# Mutating a nanobody against an Rrf2 family regulator

The nanobody covers a mostly helical surface on an Rrf2 family transcriptional regulator from Planctomycetales. The patch includes two consecutive arginines, several acidic side chains and a stretch of small residues.

Target sequence: MKLSRAALYGLHCLLQLAENDQQGPVPCRALAERGRMPERFLLQVLRTMVNADLLVSTRGVEGGYRLARPAAEITLLDLVEATEGKLTPEPPDVGNLSPAVSAQITAGLAEAVDAQRRCLAGVTMAELLAAEPEQADQHAVAG

Starting nanobody: EVQLVESGGGVVQPGGSLRLSCVASRITIKFDIMAWYRQTPGNQRDWLATIKHDGKTMYADSVKGRFTVSRDNAKNTVYLQMNSLRPEDTALYYCRDNVYDYWGQGTLVTVSS

Predicted starting complex, target first:
């Protein structure tokens, strides 16, 4: 499994917002600058995440984005499905397979998707934020 | 068809306790991440607690220390123990399977003197 560019940029934004959850909305330009992400593309990703109820947006000069839900609730599965669509098994589209063979293949794909969903649903933004080393960038500048 | 059925709601005085149950049918939840939410009229559902398949738990700040989520996989059931209840805990309480996005119909908890 490979995360798309949209998912990776979305992940970076979720972690930025989780880190500063109580500091008010963060504008797209600020998220893009900190993450070194293209602002125009990031705006599309942020809109997608608002539509998926991961973010809320506030309009105006003091506006921006905030987490719609606590970082402990938001998972990698939420992010992947917001940016790449729901993880579902796709039945084979080969006209010369019998219905019985097609059903067995679909059952196997369903098991693989179930495992994928369980793994991704088990990783929260709060856990990822807690894994970051503290003040490592301050020490790197000093050395 | 998959069903999650909550029970154990009722009327309780402030400071009291309730234990909610969520029984799953037509799905085995022992490998799933399960969660509790609540909703007051005119508001969105608020996340309260999550329990992972390995027993690890997470709580919203508003309920940490007062609420405990647990599971009994042999009974295909998830519980929410609610202690030190307050009037602001009055809500419709929902169980959710976070892996498949299944929701129960809810059980009402009323905290009033």
């Amino acid at each position: 499994m490979k995360l798309s560019r949209a998912a990776l940029y979305g992940l970076h934004c979720l972690l930025q917002l989780a880190e500063n959850d109580q500091q008010g909305p963060v504008p797209c330009r600020a998220l893009a600058e900190r993450g070194r992400m293209p602002e125009r593309f990031l705006l599309q990703v942020l809109r997608t995440m608002v539509n998926a109820d991961l973010l809320v947006s506030t309009r105006g000069v003091e506006g921006g984005y905030r987490l719609a839900r606590p970082a402990a609730e938001i998972t990698l599965l939420d992010l992947v499905e917001a940016t790449e669509g729901k993880l579902t098994p796709e039945p084979p589209d080969v006209g010369n397979l019998s219905p019985a063979v097609s059903a067995q293949i679909t059952a196997g794909l369903a098991e693989a998707v179930d495992a994928q969903r369980r793994c991704l649903a088990g990783v929260t933004m709060a856990e990822l934020l807690a894994a970051e080393p503290e003040q490592a960038d301050q020490h790197a500048v000093a050395g | 068809e998959v069903q999650l059925v909550e029970s154990g709601g009722g009327v309780v005085q402030p400071g009291g306790s309730l234990r909610l149950s969520c029984v799953a049918s037509r799905i085995t939840i022992k490998f799933d991440i399960m969660a509790w939410y609540r909703q007051t009229p005119g508001n969105q559902r608020d996340w309260l607690a999550t329990i992972k398949h390995d027993g690890k738990t997470m709580y919203a700040d508003s309920v940490k220390g007062r609420f405990t989520v647990s599971r009994d996989n042999a009974k295909n059931t998830v519980y929410l123990q609610m202690n030190s209840l307050r009037p602001e805990d009055t809500a419709l309480y929902y169980c959710r399977d976070n892996v498949y996005d299944y929701w129960g119909q809810g059980t009402l908890v009323t905290v009033s003197s």

All structures here are computed, so every effect on binding is a prediction rather than a measurement. Numbering runs sequentially along each chain, without an antibody scheme.

Initially, the binder's CDR1 meets target R118 and A121, CDR2 meets G122, T124 and E127, and CDR3 meets D114, R117 and R118. Each mutant is made from the current lead, the best design so far, and compared with it.

## K52R and Y100Q

Binder K52 forms a salt bridge with target E127 and hydrogen-bonds to the G122 backbone, while binder Y100 hydrogen-bonds to target D114 and R118. Replacing both is predicted to diminish binding greatly, so the starting design stays. The mutant has no reliable placement, leaving the cause unresolved.

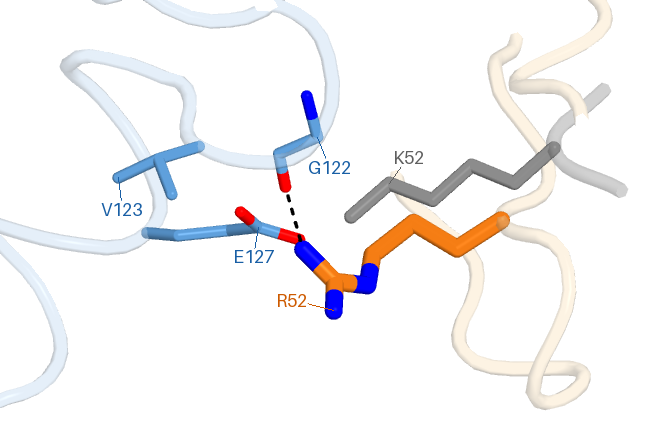
K52R beside target G122, V123 and E127, with the old side chain gray, the new one orange and target residues blue. Here and below, any dashes link polar atoms that lie close in one sampled model; some don't hold up in repeat predictions, and the text doesn't count them.

## F31Y and Y100F

These mutations add a hydroxyl to F31, which rests on target R118, and remove one from Y100, which bonds to target D114 and R118. The modelled interaction gets stronger, making this the current lead.

Y31 still rests on R118. F100 gives up the hydrogen bonds but lies against target D114, R117 and R118. Broader packing may explain the gain, since arginine offers a ring plenty of surface, though neither mutation is tested alone.

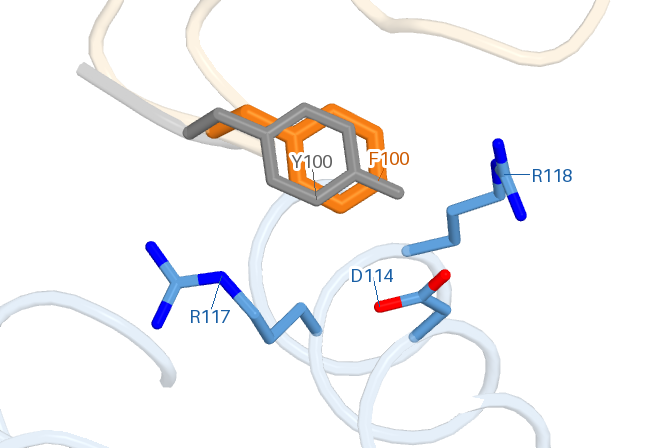
Y100F with target D114, R117 and R118.

## I33T, K56E and F100Y

In the current lead, I33 contacts target A121 and G122, K56 pairs with target E127, and F100 covers target D114, R117 and R118. The mutant is predicted to bind far more weakly and is dropped. No dependable pose emerges, although repulsion between binder E56 and target E127 is a plausible contributor.

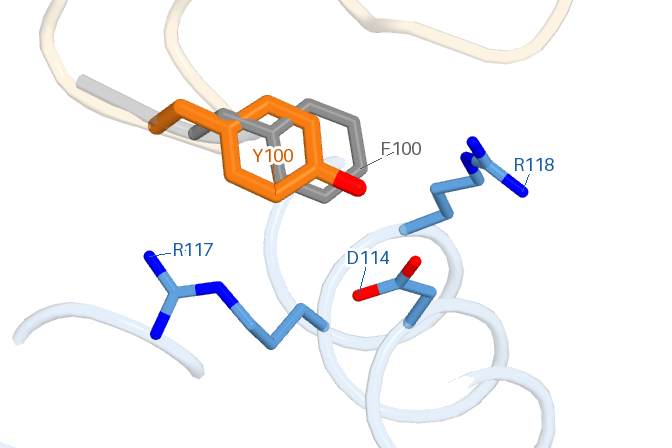
F100Y near target D114, R117 and R118.

## D32N, K52V and D101L

Binder D32 and K52 form salt bridges with target R118 and E127, respectively, while D101 grazes target K86. Neutralizing all three makes the modelled interaction much weaker, and the current lead stands. The new contacts are uncertain, but neither bridge can form without its charge, which probably matters.

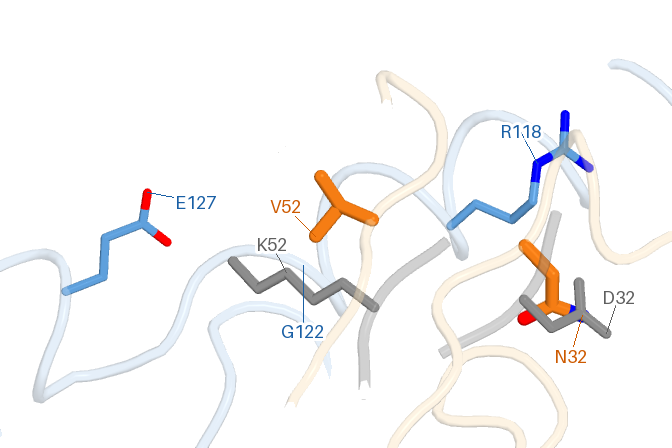
K52V and D32N with target R118, G122 and E127.

## V99R, F100Q and D101N

Binder V99 and F100 both lie against target R117 and R118, with a backbone hydrogen bond linking V99 to R117. D101 only brushes target K86. Predicted binding falls sharply, so none of these mutations is kept. The pose is unreliable, but adding an arginine beside two others may be unfavorable.

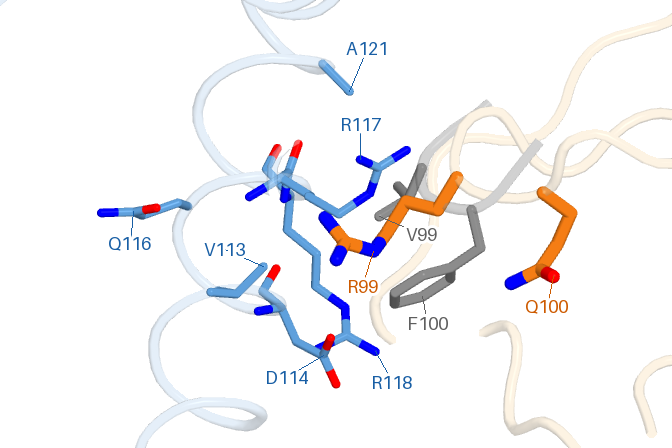
V99R and F100Q overlaid on the current lead's pose, with target V113, D114, Q116, R117, R118 and A121.

## Y31N, K52R and D101L

Binder Y31 leans on target R118, K52 holds target G122 and E127, and D101 skims target K86. This combination is predicted to bind much more weakly and is discarded, with no trustworthy pose to inspect. Both K52R mutants fare badly, hinting that charge alone is insufficient there, although each carries other mutations.

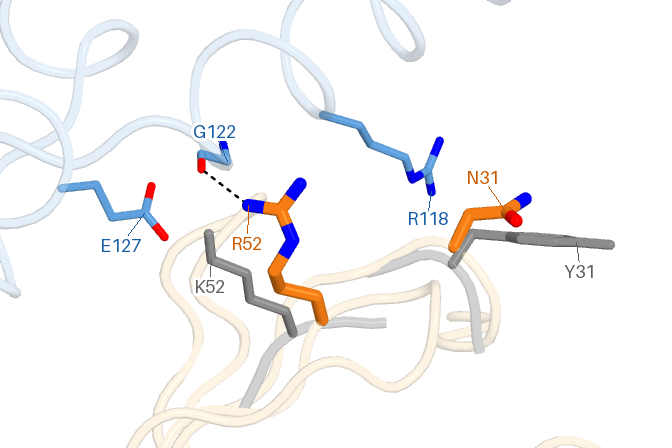
K52R and Y31N beside target R118, G122 and E127.

## D32E, N98Q and V99I

Each side chain gains one carbon. Beforehand, D32 pairs with target R118, N98 lightly touches target L77 and A121, and V99 contacts target R117 and R118. The modelled interaction gets weaker, and the current lead is unchanged.

E32 and I99 preserve the old contacts, Q98 makes only glancing ones, and Y31 trades packing on R118 for a backbone hydrogen bond. These contacts do not clearly explain the loss.

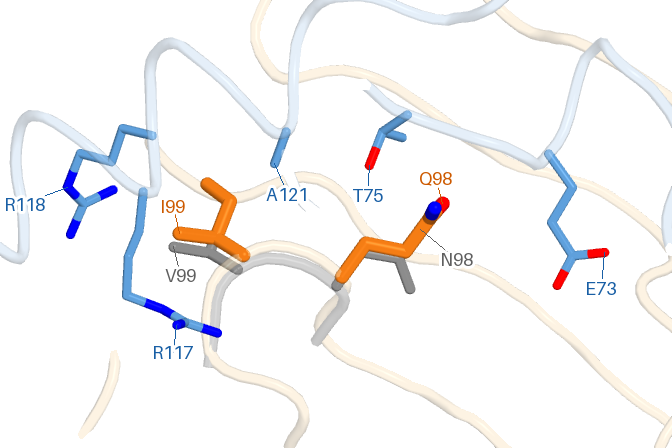
V99I and N98Q with target E73, T75, R117, R118 and A121.

## Y31I, I33V and N98S

Three side chains shrink: Y31 on target R118, I33 on target A121 and G122, and N98 near target L77 and A121. Together they are predicted to diminish binding and are not carried forward. I31 has no lasting contact, V33 reaches only A121, and S98 remains marginal, so uncompensated loss of packing may be responsible.

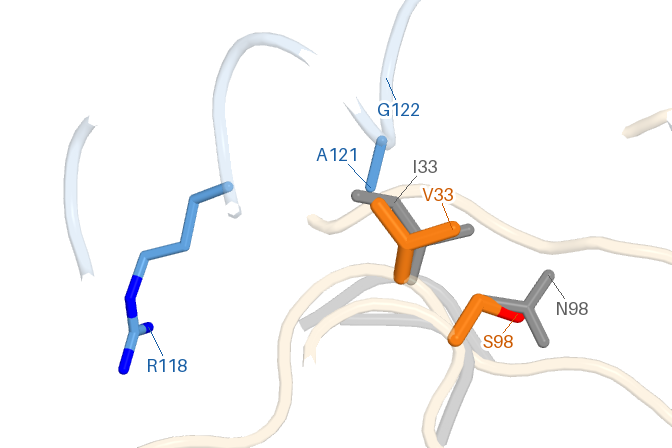
I33V and N98S near target R118, A121 and G122.

## Y31G, H53A and N98K

Binder Y31 rests on target R118, H53 has no consistent partner, and N98 scarcely reaches target L77 and A121. This mutant is predicted to bind more tightly and becomes the current lead.

K98 forms a salt bridge with target E73 and hydrogen-bonds to its backbone. Binder R96 also pairs with E73, though it sits near the like-charged target R69. Since G31 only grazes R118 and A53 makes no steady contact, the bonds to E73 are the likeliest source of the gain, but N98K is not isolated.

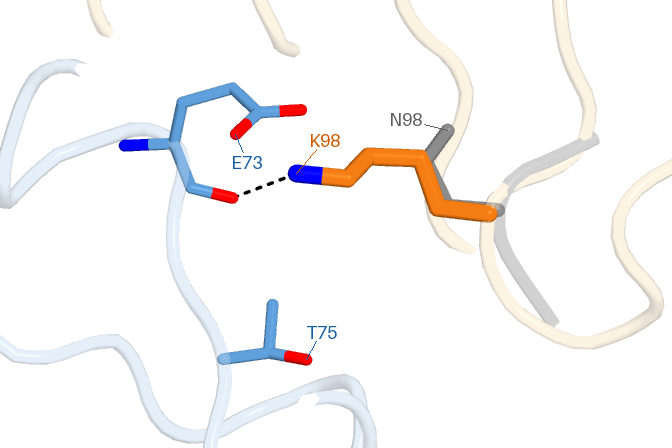
N98K with target E73 and T75.

## D32F and F100V

Binder D32 supplies a salt bridge to target R118, and F100 spreads across target D114, R117 and R118. With both replaced, the modelled interaction gets far weaker, and the mutant is set aside.

F32 lies against R118, which now pairs with binder D97, while V100 hardly reaches the target. Binder R96 also loses its bridge to target E73. The new contacts apparently cannot repay these losses.

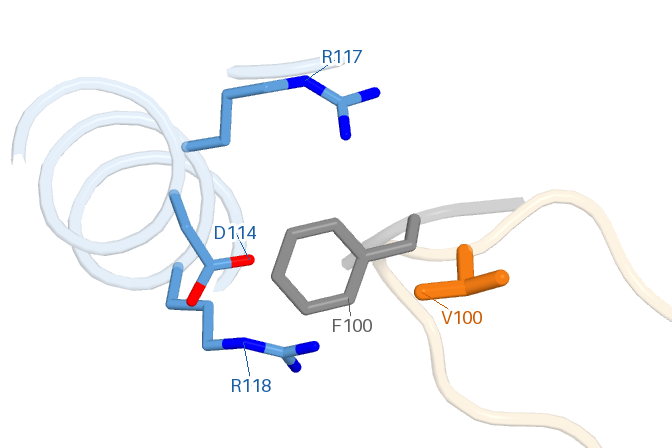
F100V beside target D114, R117 and R118.

## K52Q and F100Y

Binder K52 links target E127 and the G122 backbone, while F100 sits against target D114 and both arginines. The pair of mutations is predicted to diminish binding substantially, so the current lead remains.

Y100 recovers its original hydrogen bonds at the expense of arginine packing, and Q52 merely skims target G122, T124 and E127. Glutamine can donate hydrogen bonds but lacks lysine's charge, and both mutations may contribute.

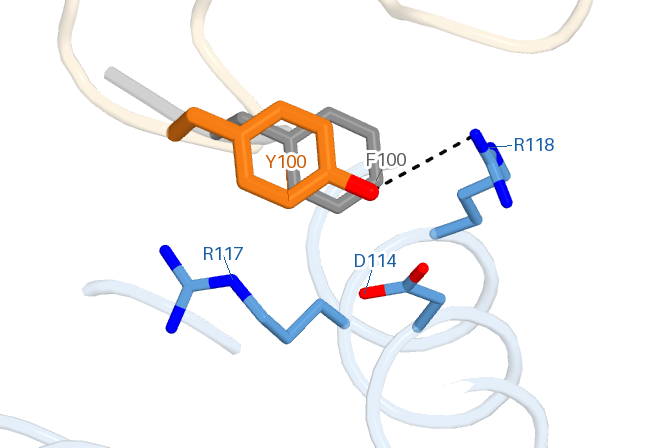
F100Y with target D114, R117 and R118.

## M58W and F100H

Binder M58 rests on target T124, and F100 on target D114, R117 and R118. Weaker binding is predicted, and neither mutation is retained. W58 contacts target A72 and E127 instead, and binder K52 adds packing on E127, but H100 only brushes its three partners. The smaller, more polar ring may lose more than tryptophan can supply.

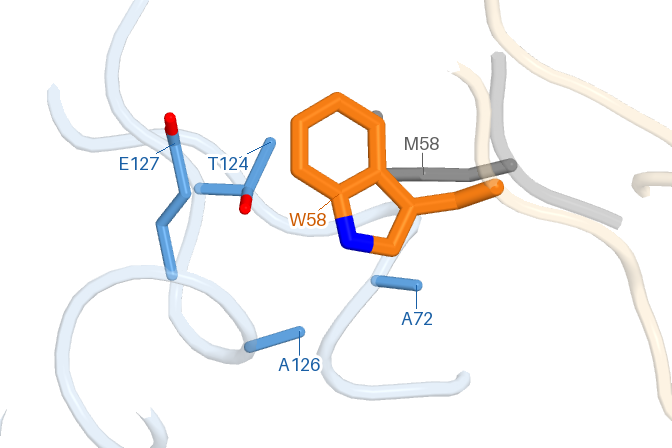
M58W among target A72, T124, A126 and E127.

## I33S and K98Y

Binder I33 covers target A121 and G122, while K98 bonds to target E73. The modelled interaction becomes much weaker, leaving the current lead in place. S33 and Y98 make only faint contacts, and binder F100 no longer lies against target R117. Losing the E73 bonds along with nonpolar packing probably accounts for the drop.

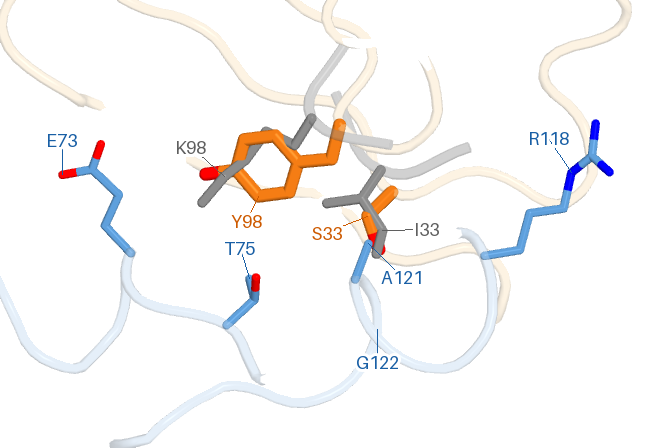
K98Y and I33S with target E73, T75, R118, A121 and G122.

## K52N and F100L

These mutations replace the lysine bonded to target G122 and E127 and the ring covering target D114, R117 and R118. The mutant is predicted to bind far more weakly and is not kept.

N52 has no stable contact, and L100 just grazes D114 and R117. A new backbone hydrogen bond from binder G31 to R118 seems too little to compensate.

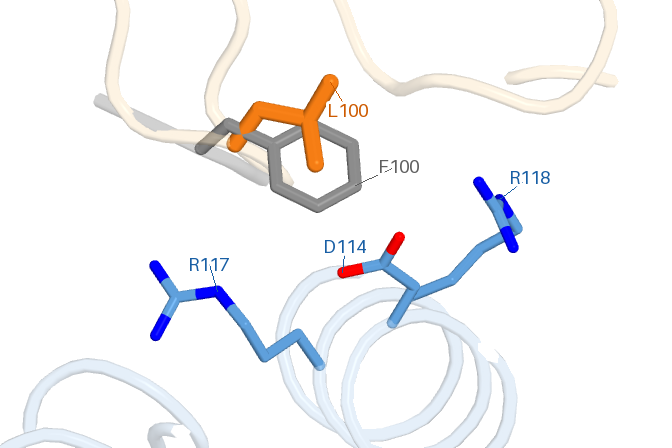
F100L near target D114, R117 and R118.

## G31D and I33V

Binder G31 hardly touches target R118, while I33 contacts target A121 and G122. The two mutations are predicted to boost binding, and the mutant becomes the current lead.

D31 settles against R118, where its negative charge may help even though no salt bridge is seen. V33 keeps only the A121 contact. I33V also appears in an earlier mutant with weaker predicted binding, so D31 is the more plausible contributor, though this is unproven.

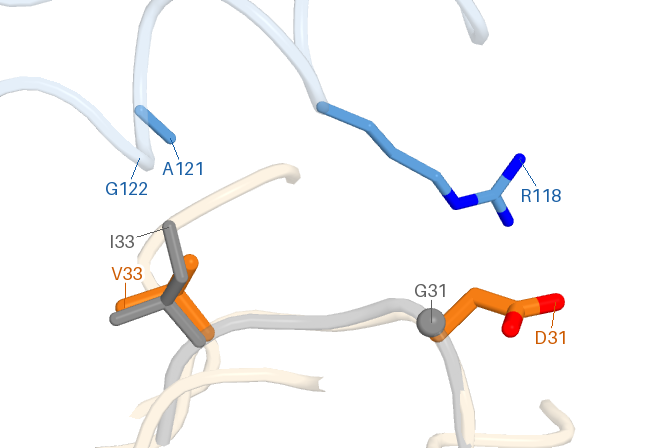
I33V and G31D beside target R118, A121 and G122.

## F31D, I33V, H53A, N98K and Y100F together

The best design overall carries these five mutations. It has a confidently modelled interface and is predicted to bind far more tightly than the starting nanobody.

Final sequence: EVQLVESGGGVVQPGGSLRLSCVASRITIKDDVMAWYRQTPGNQRDWLATIKADGKTMYADSVKGRFTVSRDNAKNTVYLQMNSLRPEDTALYYCRDKVFDYWGQGTLVTVSS

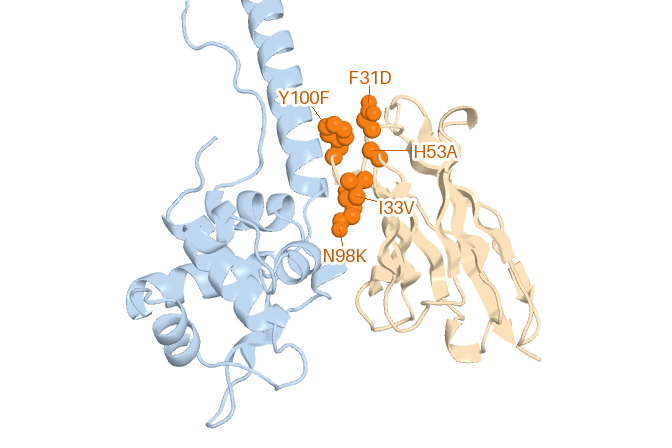
The whole final complex, with the target pale blue, the binder pale orange and side chains that differ from the start as orange spheres.

## What this target wants from a binder

The predictions favor complementary charges at three sites: binder D32 against target R118, K52 against target E127, and K98 with R96 against target E73. Both lysines also hydrogen-bond to the target backbone.

For packing, they favor phenylalanine at binder position 100 and valine at 99 against the target's paired arginines, with aspartate at 31 beside R118. Valine or isoleucine at 33 suits target A121. Binder M58 covers target A72 and T124, and the unmutated framework residues Y37 and W47 cover the region around target E73.

The predictions disfavor mutants that replace K52, even with arginine, remove the charge at 32, put a small polar residue at 33, or exchange K98 for tyrosine. They also disfavor those with an aliphatic or more polar residue in place of F100. Because every mutant combines mutations, each preference is an inference from the overall pattern.